# Tuning a nanobody against a Fusobacterium Fido domain

The surface this nanobody covers on the Fido domain-containing protein from Fusobacterium is mostly helical, with a run of acidic side chains beside some nonpolar ones. Nothing here is measured in a lab: both the structures and the outcomes are computed.

Target sequence: MDYQLKNSNSDGEKLKIILEYHIKFERIHPFSDGNGRTGRLIMLALMLENNLTPFVITVENKAKYMDILRNQDIESFVGLVEPLMEEEKKRIIAFKKLSNLQI

Starting nanobody: QVQLQESGGGTVQPGGSLKLSCSAAPEFMASLKKVGWFRQAPGQEREFVAGITWGVGVTYYADSVKGRFTISRDNAMNAVYLQMNSVKAEDTAVYYCAAATNYGGIRYSSDFDYWGQGTQVTVSS

Here is the predicted structure of the unmutated complex.
Amino acid sequence: MDYQLKNSNSDGEKLKIILEYHIKFERIHPFSDGNGRTGRLIMLALMLENNLTPFVITVENKAKYMDILRNQDIESFVGLVEPLMEEEKKRIIAFKKLSNLQI
Amino acid sequence: QVQLQESGGGTVQPGGSLKLSCSAAPEFMASLKKVGWFRQAPGQEREFVAGITWGVGVTYYADSVKGRFTISRDNAMNAVYLQMNSVKAEDTAVYYCAAATNYGGIRYSSDFDYWGQGTQVTVSS
Repeated sequence: MDYQLKNSNSDGEKLKIILEYHIKFERIHPFSDGNGRTGRLIMLALMLENNLTPFVITVENKAKYMDILRNQDIESFVGLVEPLMEEEKKRIIAFKKLSNLQI
Repeated sequence: QVQLQESGGGTVQPGGSLKLSCSAAPEFMASLKKVGWFRQAPGQEREFVAGITWGVGVTYYADSVKGRFTISRDNAMNAVYLQMNSVKAEDTAVYYCAAATNYGGIRYSSDFDYWGQGTQVTVSS
């Protein structure tokens, strides 16, 4: 996985690889597993290392997220994550604007 | 009015290459969340070829074109491309660009709201 990421993949390829790894990680390491915190922290770290905007699985998305993991459904996972990443980008832009005004 | 415009179609020999383009006005392109390429041969149903998301740019391919076709986008040119390599006779079809303003599925015609008029690709010796 680390080798694939280091070979200069596009942001879309990087995201897909990271999400596929997360699905595999949660299958291999079933923390029994209403707890998947370790897998999500690893996913966050990989996102940040690859300059991808991170995201958080909200309470309202938890059921869909668990279905994605159960079905190993990468396409639905991407469909869940991209809107969440877009919302986080909007928050980052708004925060920078407020910080510049305070200066 | 047609908001998506395909170009780059034509005749190509088996094993050859062709690049299709799909473009639109900058404001319309900025509103999109996904773009797909579909194709329809005479007497066949329209089928998915490739798709790309507008956010991070995740790509999807039909099994029949994997490894031969590449979808990409160019935000500066407000275009999405389909690079067709190692073409085969079965790739002969009218190719359609499709787009939507919502995230979601990308593999079905019903996933898309906007369609171009199509461009013919013919693979012949």

Numbering is sequential along each chain, with no antibody scheme. Target residues are always labelled as such, and all others belong to the binder. In each round, a script applies mutations to the best design so far.

## Round 1

T53->D/V58->R/Y103->M replaces CDR2's T53, which hydrogen-bonds to target E82, and V58, which rests against target G12, K16 and V78. In CDR3, Y103 touches target E82, P83 and E86. With these mutations in place, the binder is predicted to bind far worse. No reliable pose emerges, though aspartate beside target E82 and arginine beside target K16 could both be repelled.

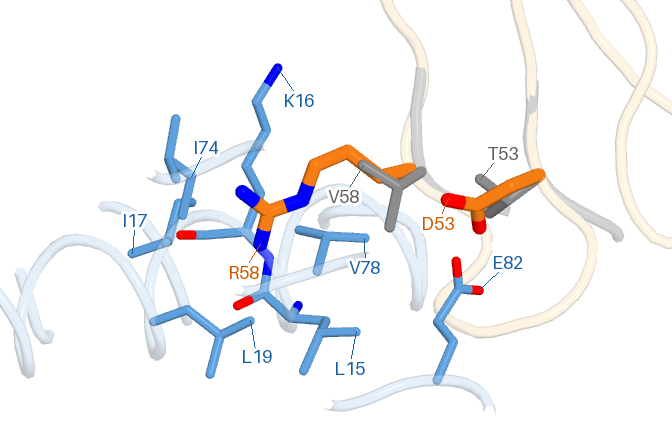
V58->R/T53->D overlaid on the earlier pose near target K16, V78 and E82, with old side chains gray, new ones orange and target residues blue. Here and below, any dashes link polar atoms that lie close in one sampled model; the text goes by what most predictions agree on, which may be fewer bonds.

## Round 2

Y60->E/R107->K changes two residues lying against target E75, with R107 also forming a salt bridge to it. The change decreases predicted affinity. E60 pairs with target K16, but K107 trades the salt bridge for a backbone hydrogen bond, and Y103 loses its bond to target E86. Binder D111 also ends up near target E75, so poorly compensated negative charge is a likely cost.

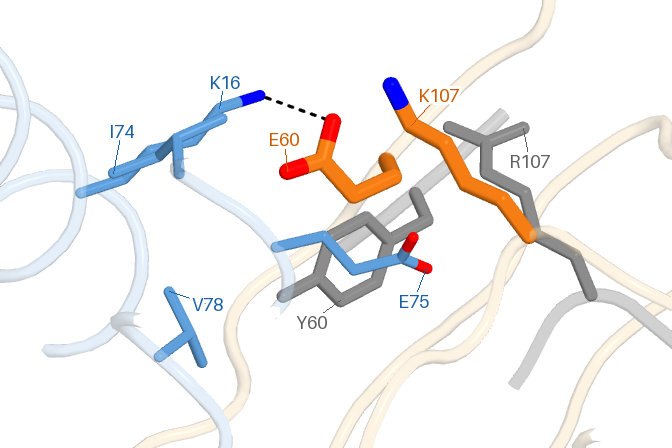
Y60->E/R107->K beside target K16 and E75.

## Round 3

V58->E/R107->T alters the valine against target V78 and the arginine paired with target E75. Introduced into the starting design, it produces a large predicted loss in binding. The binder cannot be placed with confidence. Burying a carboxylate and giving up a salt bridge are both plausible causes.

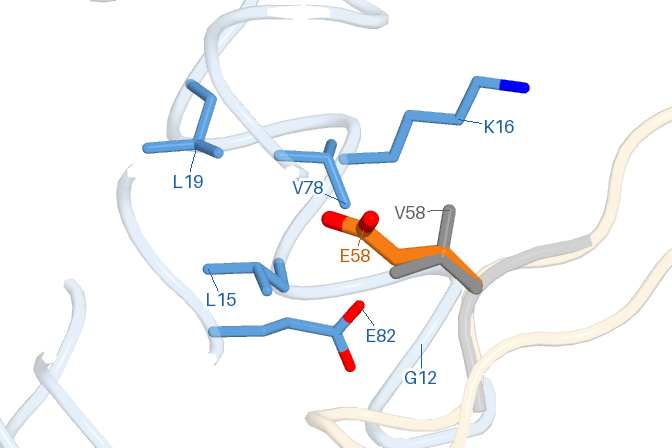
V58->E overlaid on the earlier pose near target L15, K16 and V78.

## Round 4

K33->R/T59->S swaps CDR1's K33, salt-bridged to target E86, and T59, which has a backbone hydrogen bond with target K16. According to the model, binding is about the same, and the starting design stays. R33 keeps the salt bridge, as its charge would suggest, while S59 only grazes target K16.

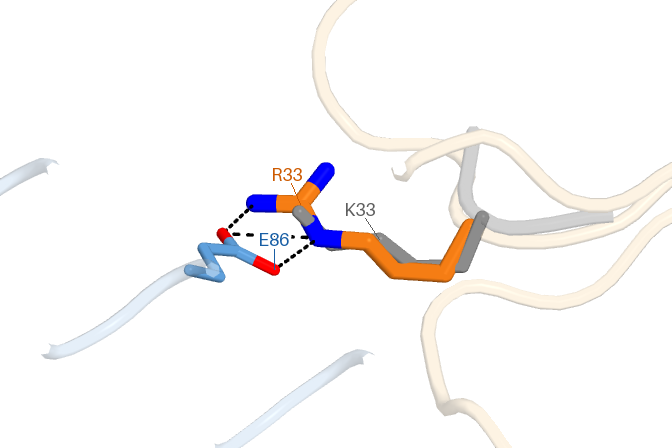
K33->R next to target E86.

## Round 5

V56->Y/G105->K replaces a CDR2 valine touching target D11, G12, L15 and M85, and a CDR3 glycine with no steady contact. With this pair, the complex is expected to be more stable, and both mutations carry forward.

Y56 keeps the backbone hydrogen bonds to target G12 and E82, lies along target L15, E82, M85 and K89, and hydrogen-bonds to that lysine. K105 forms a salt bridge with target D73. The broad ring, the new charge pair or both apparently outweigh the loss of the K33 and Y103 bonds to target E86.

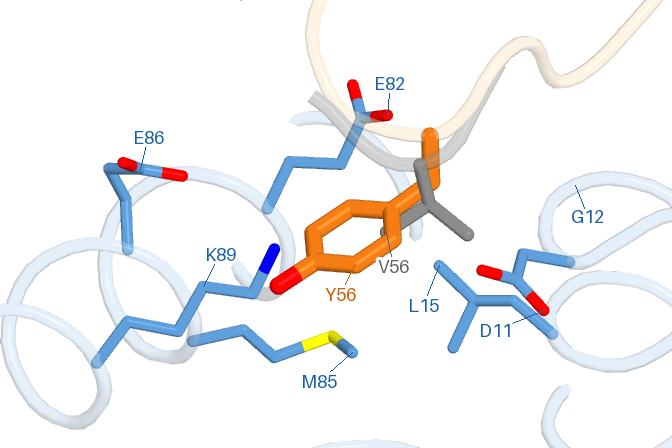
V56->Y among target L15, E82, M85 and K89.

## Round 6

V58->L/I106->T enlarges the residue nestled against target G12, K16 and V78, and changes one that brushes target E75. With both in place, modelled binding is far worse, and the pose is uncertain. Leucine may be too long for the space valine fills.

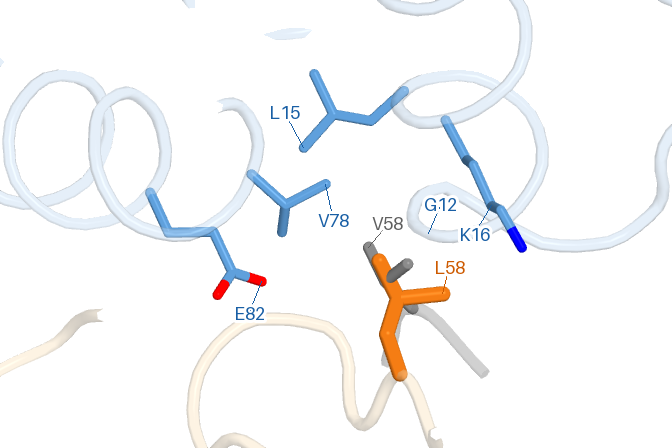
V58->L near target G12, K16 and V78.

## Round 7

F28->L/Y103->R changes a CDR1 residue without steady contact and the tyrosine now resting on target G79, E82 and P83. The pair increases predicted affinity and is kept.

R103 still lies against target G79 and P83 and adds a salt bridge to target E82, while I106 gains packing and a backbone hydrogen bond with target E75. L28 makes no steady contact. Arginine's long, positively charged side chain is the likelier contributor on this acidic helix, although it is not tested alone.

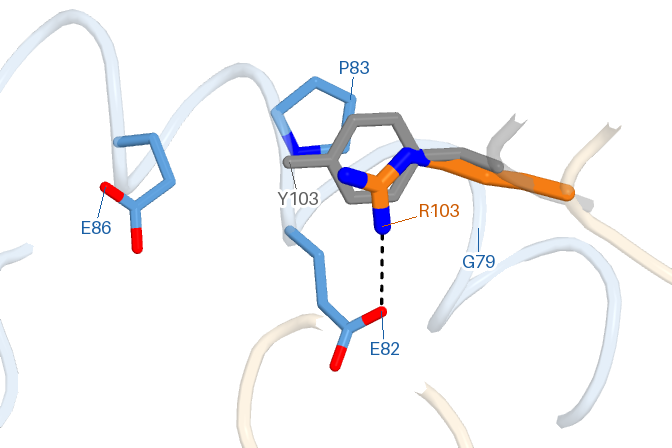
Y103->R beside target G79, E82, P83 and E86.

## Round 8

V58->I/G104->V adds bulk at the valine facing target G12, K16 and V78, and at a glycine skimming target E75, S76 and G79. In the best design so far, this produces a large loss in predicted binding. No dependable pose results, and crowding at either position could be responsible.

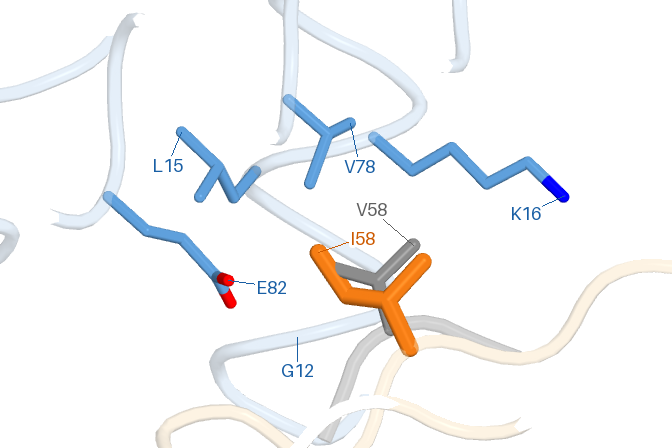
V58->I near target G12, K16 and V78.

## Round 9

V58->I/R107->Y combines the same valine swap with replacement of the arginine bridging to target E75. According to the model, binding drops sharply, leaving no trustworthy pose. Isoleucine is again a suspect, but tyrosine also cannot supply the lost positive charge.

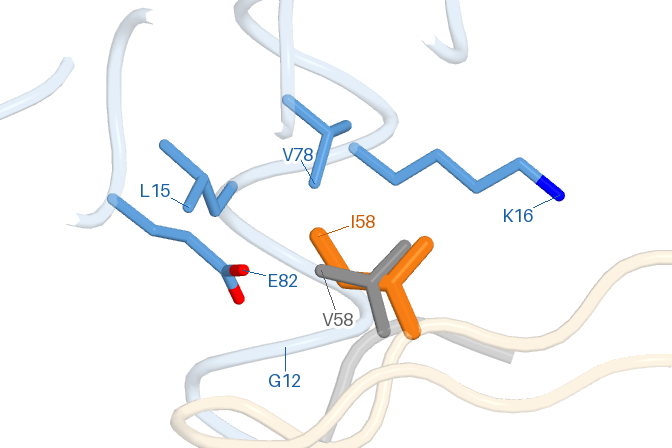
V58->I with target L15, K16 and V78.

## Round 10

V58->T/G104->A/R107->S changes the valine against target V78, the glycine near target G79 and the arginine paired with target E75. If the binder acquires all three, the complex is expected to be much less stable. Its geometry is unresolved. Threonine is about valine's size, so polarity may matter at 58, but the other mutations could equally explain the result.

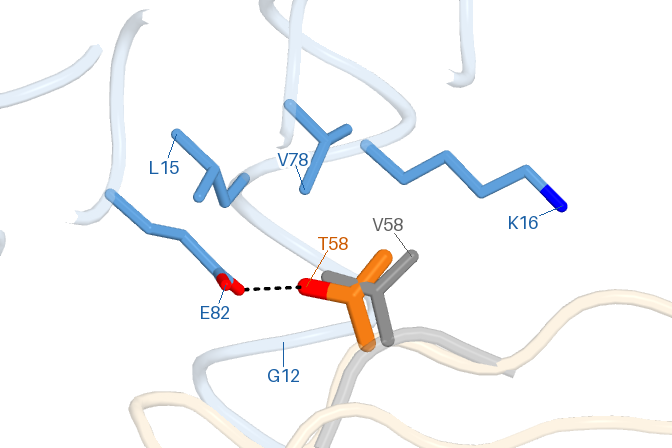
V58->T beside target G12, K16 and V78.

## Round 11

Y56->K/G57->A/R107->N replaces the ring on target L15 and M85, a glycine lightly touching target G12 and E82, and the salt bridge partner of target E75. With these in place, the binder is predicted to bind far worse. There is no convincing pose to inspect, though losing both ring packing and a charge pair is a reasonable explanation.

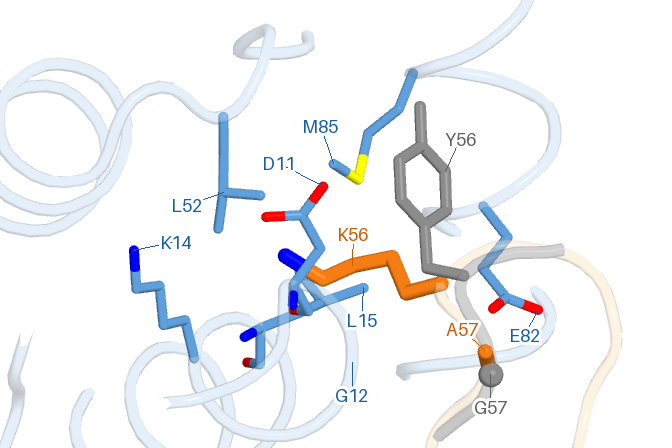
Y56->K/G57->A overlaid on the earlier pose near target G12, L15, E82 and M85.

## Round 12

Y56->A/G57->L removes the ring from target L15, E82 and M85 and enlarges the glycine near target G12. The change lowers computed affinity. A56 keeps the backbone hydrogen bonds but loses the packing, and L57 makes only glancing contact. This suggests that the ring contributes something beyond the backbone's grip.

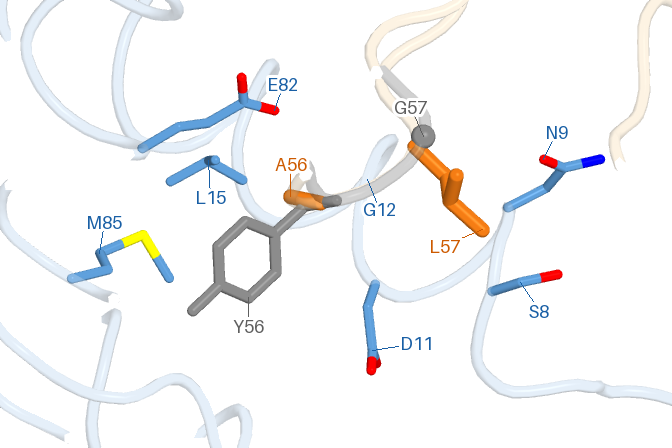
Y56->A/G57->L near target G12, L15, E82 and M85.

## Round 13

W54->M/Y108->R/S109->T changes CDR2 and CDR3 residues that have no steady contact with the target. Introduced into the best design so far, it produces a predicted gain in binding, and all three carry forward. The new residues make no steady contact either, so the contacts do not explain the gain.

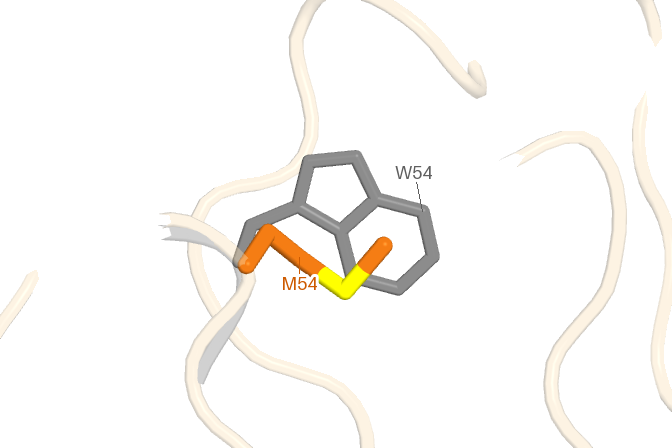
W54->M, with no target residue close enough to draw.

## Round 14

G55->S/R103->G/G104->R shifts an arginine one place along CDR3 and adds a serine to CDR2. At this point R103 bridges to target E82 and E86, while both glycines only skim the surface. According to the model, binding decreases.

R104 merely brushes target E75, the salt bridges from 103 vanish, and K105 and I106 lose their packing against target E75. Y56 gains hydrogen bonds to target E86 and K89, apparently too little to compensate. Net charge is unchanged, so placement of the charge probably matters.

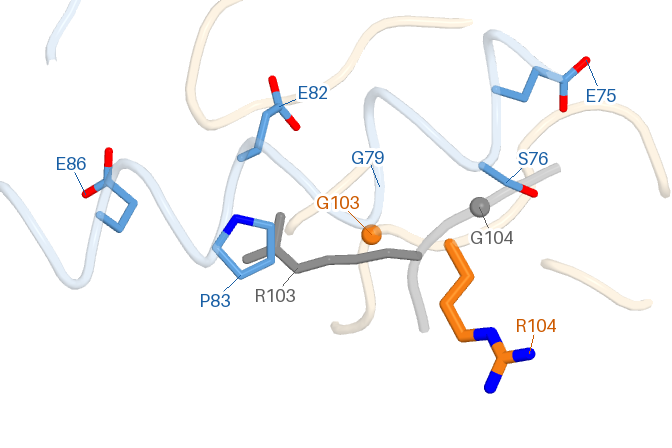
R103->G/G104->R along target E75, G79, E82 and E86.

## Round 15

V58->Q/R103->I replaces the valine against target G12, K16 and V78 and the arginine paired with target E82 and E86. With this pair, the complex is predicted to be far less stable, and no firm pose is found. Glutamine is longer and more polar than valine, and isoleucine cannot form salt bridges, so either could hurt.

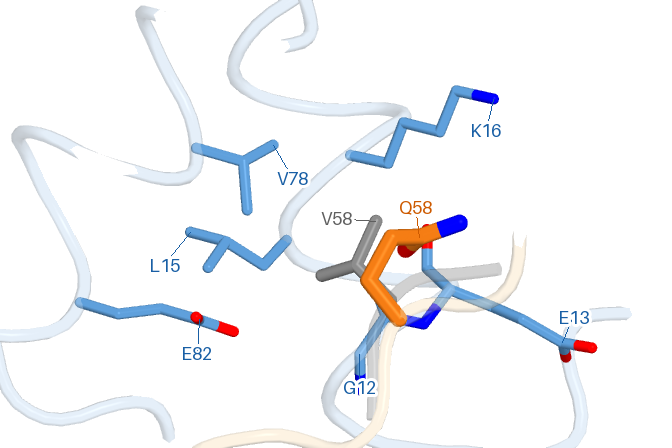
V58->Q near target G12, K16 and V78.

## Round 16

Y56->H/R107->I changes the ring on target L15, E82 and M85 and the arginine paired with target E75. With both in place, the binder is expected to bind worse.

H56 preserves the packing and adds a hydrogen bond to target E82. I107 still touches target E75 but has no salt bridge, and binder D111 again sits near that glutamate. The resemblance to round 2 points toward position 107.

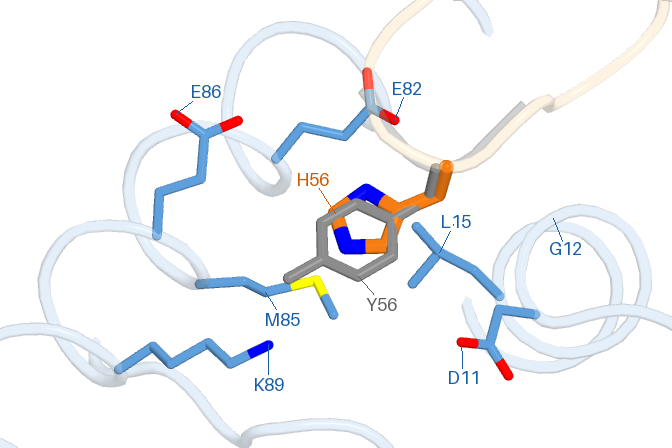
Y56->H among target L15, E82 and M85.

## Round 17

T53->I/V58->I removes the hydroxyl bonded to target E82 and enlarges the valine on target G12, K16 and V78. The change greatly decreases predicted affinity.

I53 now touches target V78 instead of E82, and I58 additionally reaches target L15. Y56 picks up contacts with target D11 and K89 but loses its backbone bond to target G12. R103 loses its bridge to target E86, and K105 its packing on target E75. The added bulk seems to shift the loops out of position.

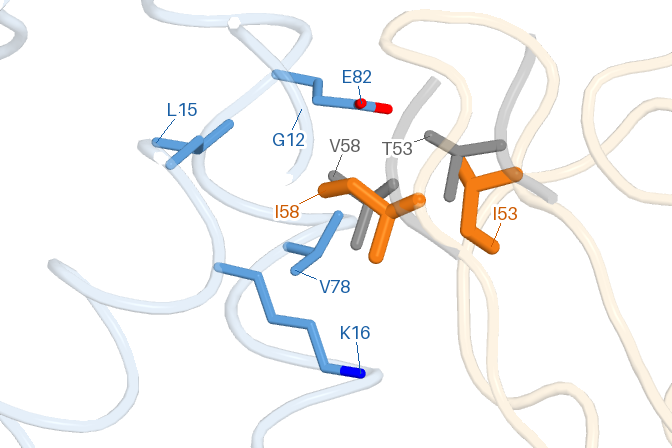
V58->I/T53->I beside target G12, L15, V78 and E82.

## Round 18

Y56->A/K105->P replaces the ring on target L15 and M85 and the lysine bridging to target D73. In the best design so far, it produces a large computed loss in binding, without a reliable pose. A56 retains a pose in round 12, so proline may add damage by removing the charge or constraining CDR3.

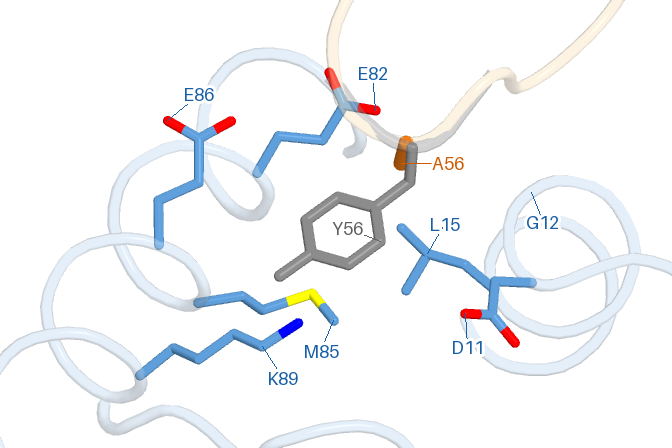
Y56->A overlaid on the earlier pose near target L15, E82 and M85.

## Round 19

T53->V/T59->R/I106->K changes residues hydrogen-bonded to target E82, K16 and E75 respectively, the latter two through backbone bonds. According to the model, binding falls steeply, and the binder's placement is uncertain. Valine lacks threonine's hydroxyl, and R59 might be repelled by target K16.

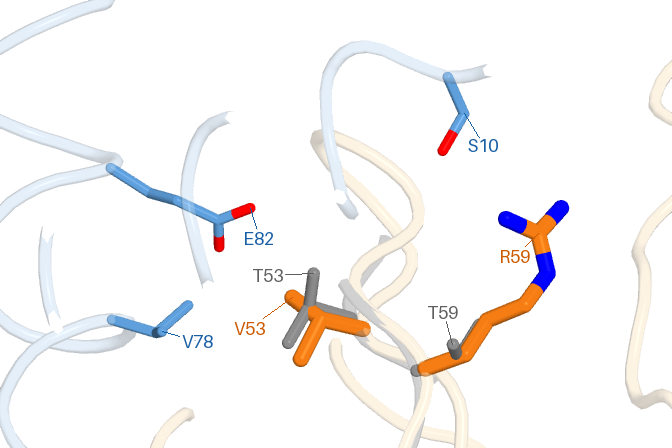
T53->V/T59->R with target S10, V78 and E82.

## The resulting design

The overall best design comes from round 13 and is predicted to bind far better than the start, with a confidently modelled interface. It carries F28->L/W54->M/V56->Y/Y103->R/G105->K/Y108->R/S109->T.

Final sequence: QVQLQESGGGTVQPGGSLKLSCSAAPELMASLKKVGWFRQAPGQEREFVAGITMGYGVTYYADSVKGRFTISRDNAMNAVYLQMNSVKAEDTAVYYCAAATNRGKIRRTSDFDYWGQGTQVTVSS

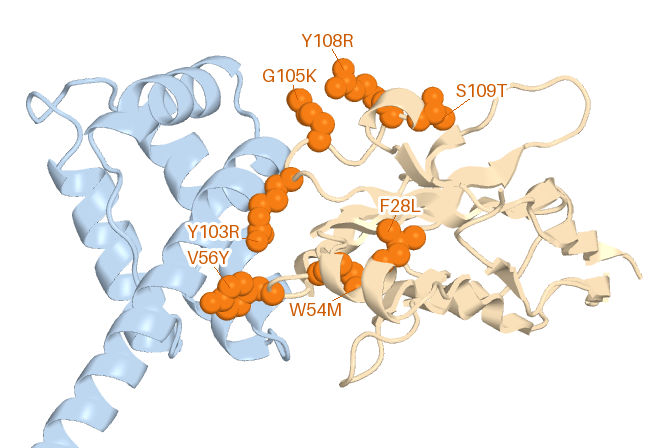
The final complex, with the target pale blue, the binder pale orange and side chains that differ from the start as orange spheres.

## What this target wants

Because the mutations come in groups, preferences at single positions are inferences. In CDR2, the predictions favor a close fit: threonine at 53 to hydrogen-bond with target E82, an aromatic ring at 56 over target L15 and M85, and a small nonpolar valine at 58. T59 and Y60 add contacts with target K16.

In CDR3, they favor well-placed positive charge, with R103 facing target E82 and E86, K105 facing target D73, and R107 facing target E75, where I106 also packs and makes a backbone bond.

The predictions argue against removing the hydroxyl at 53, stripping the ring from 56, replacing the glycines at 57 and 104, or giving up those CDR3 salt bridges. Above all, they favor leaving V58 alone, since every variant that changes it, even conservatively, is predicted to bind far worse.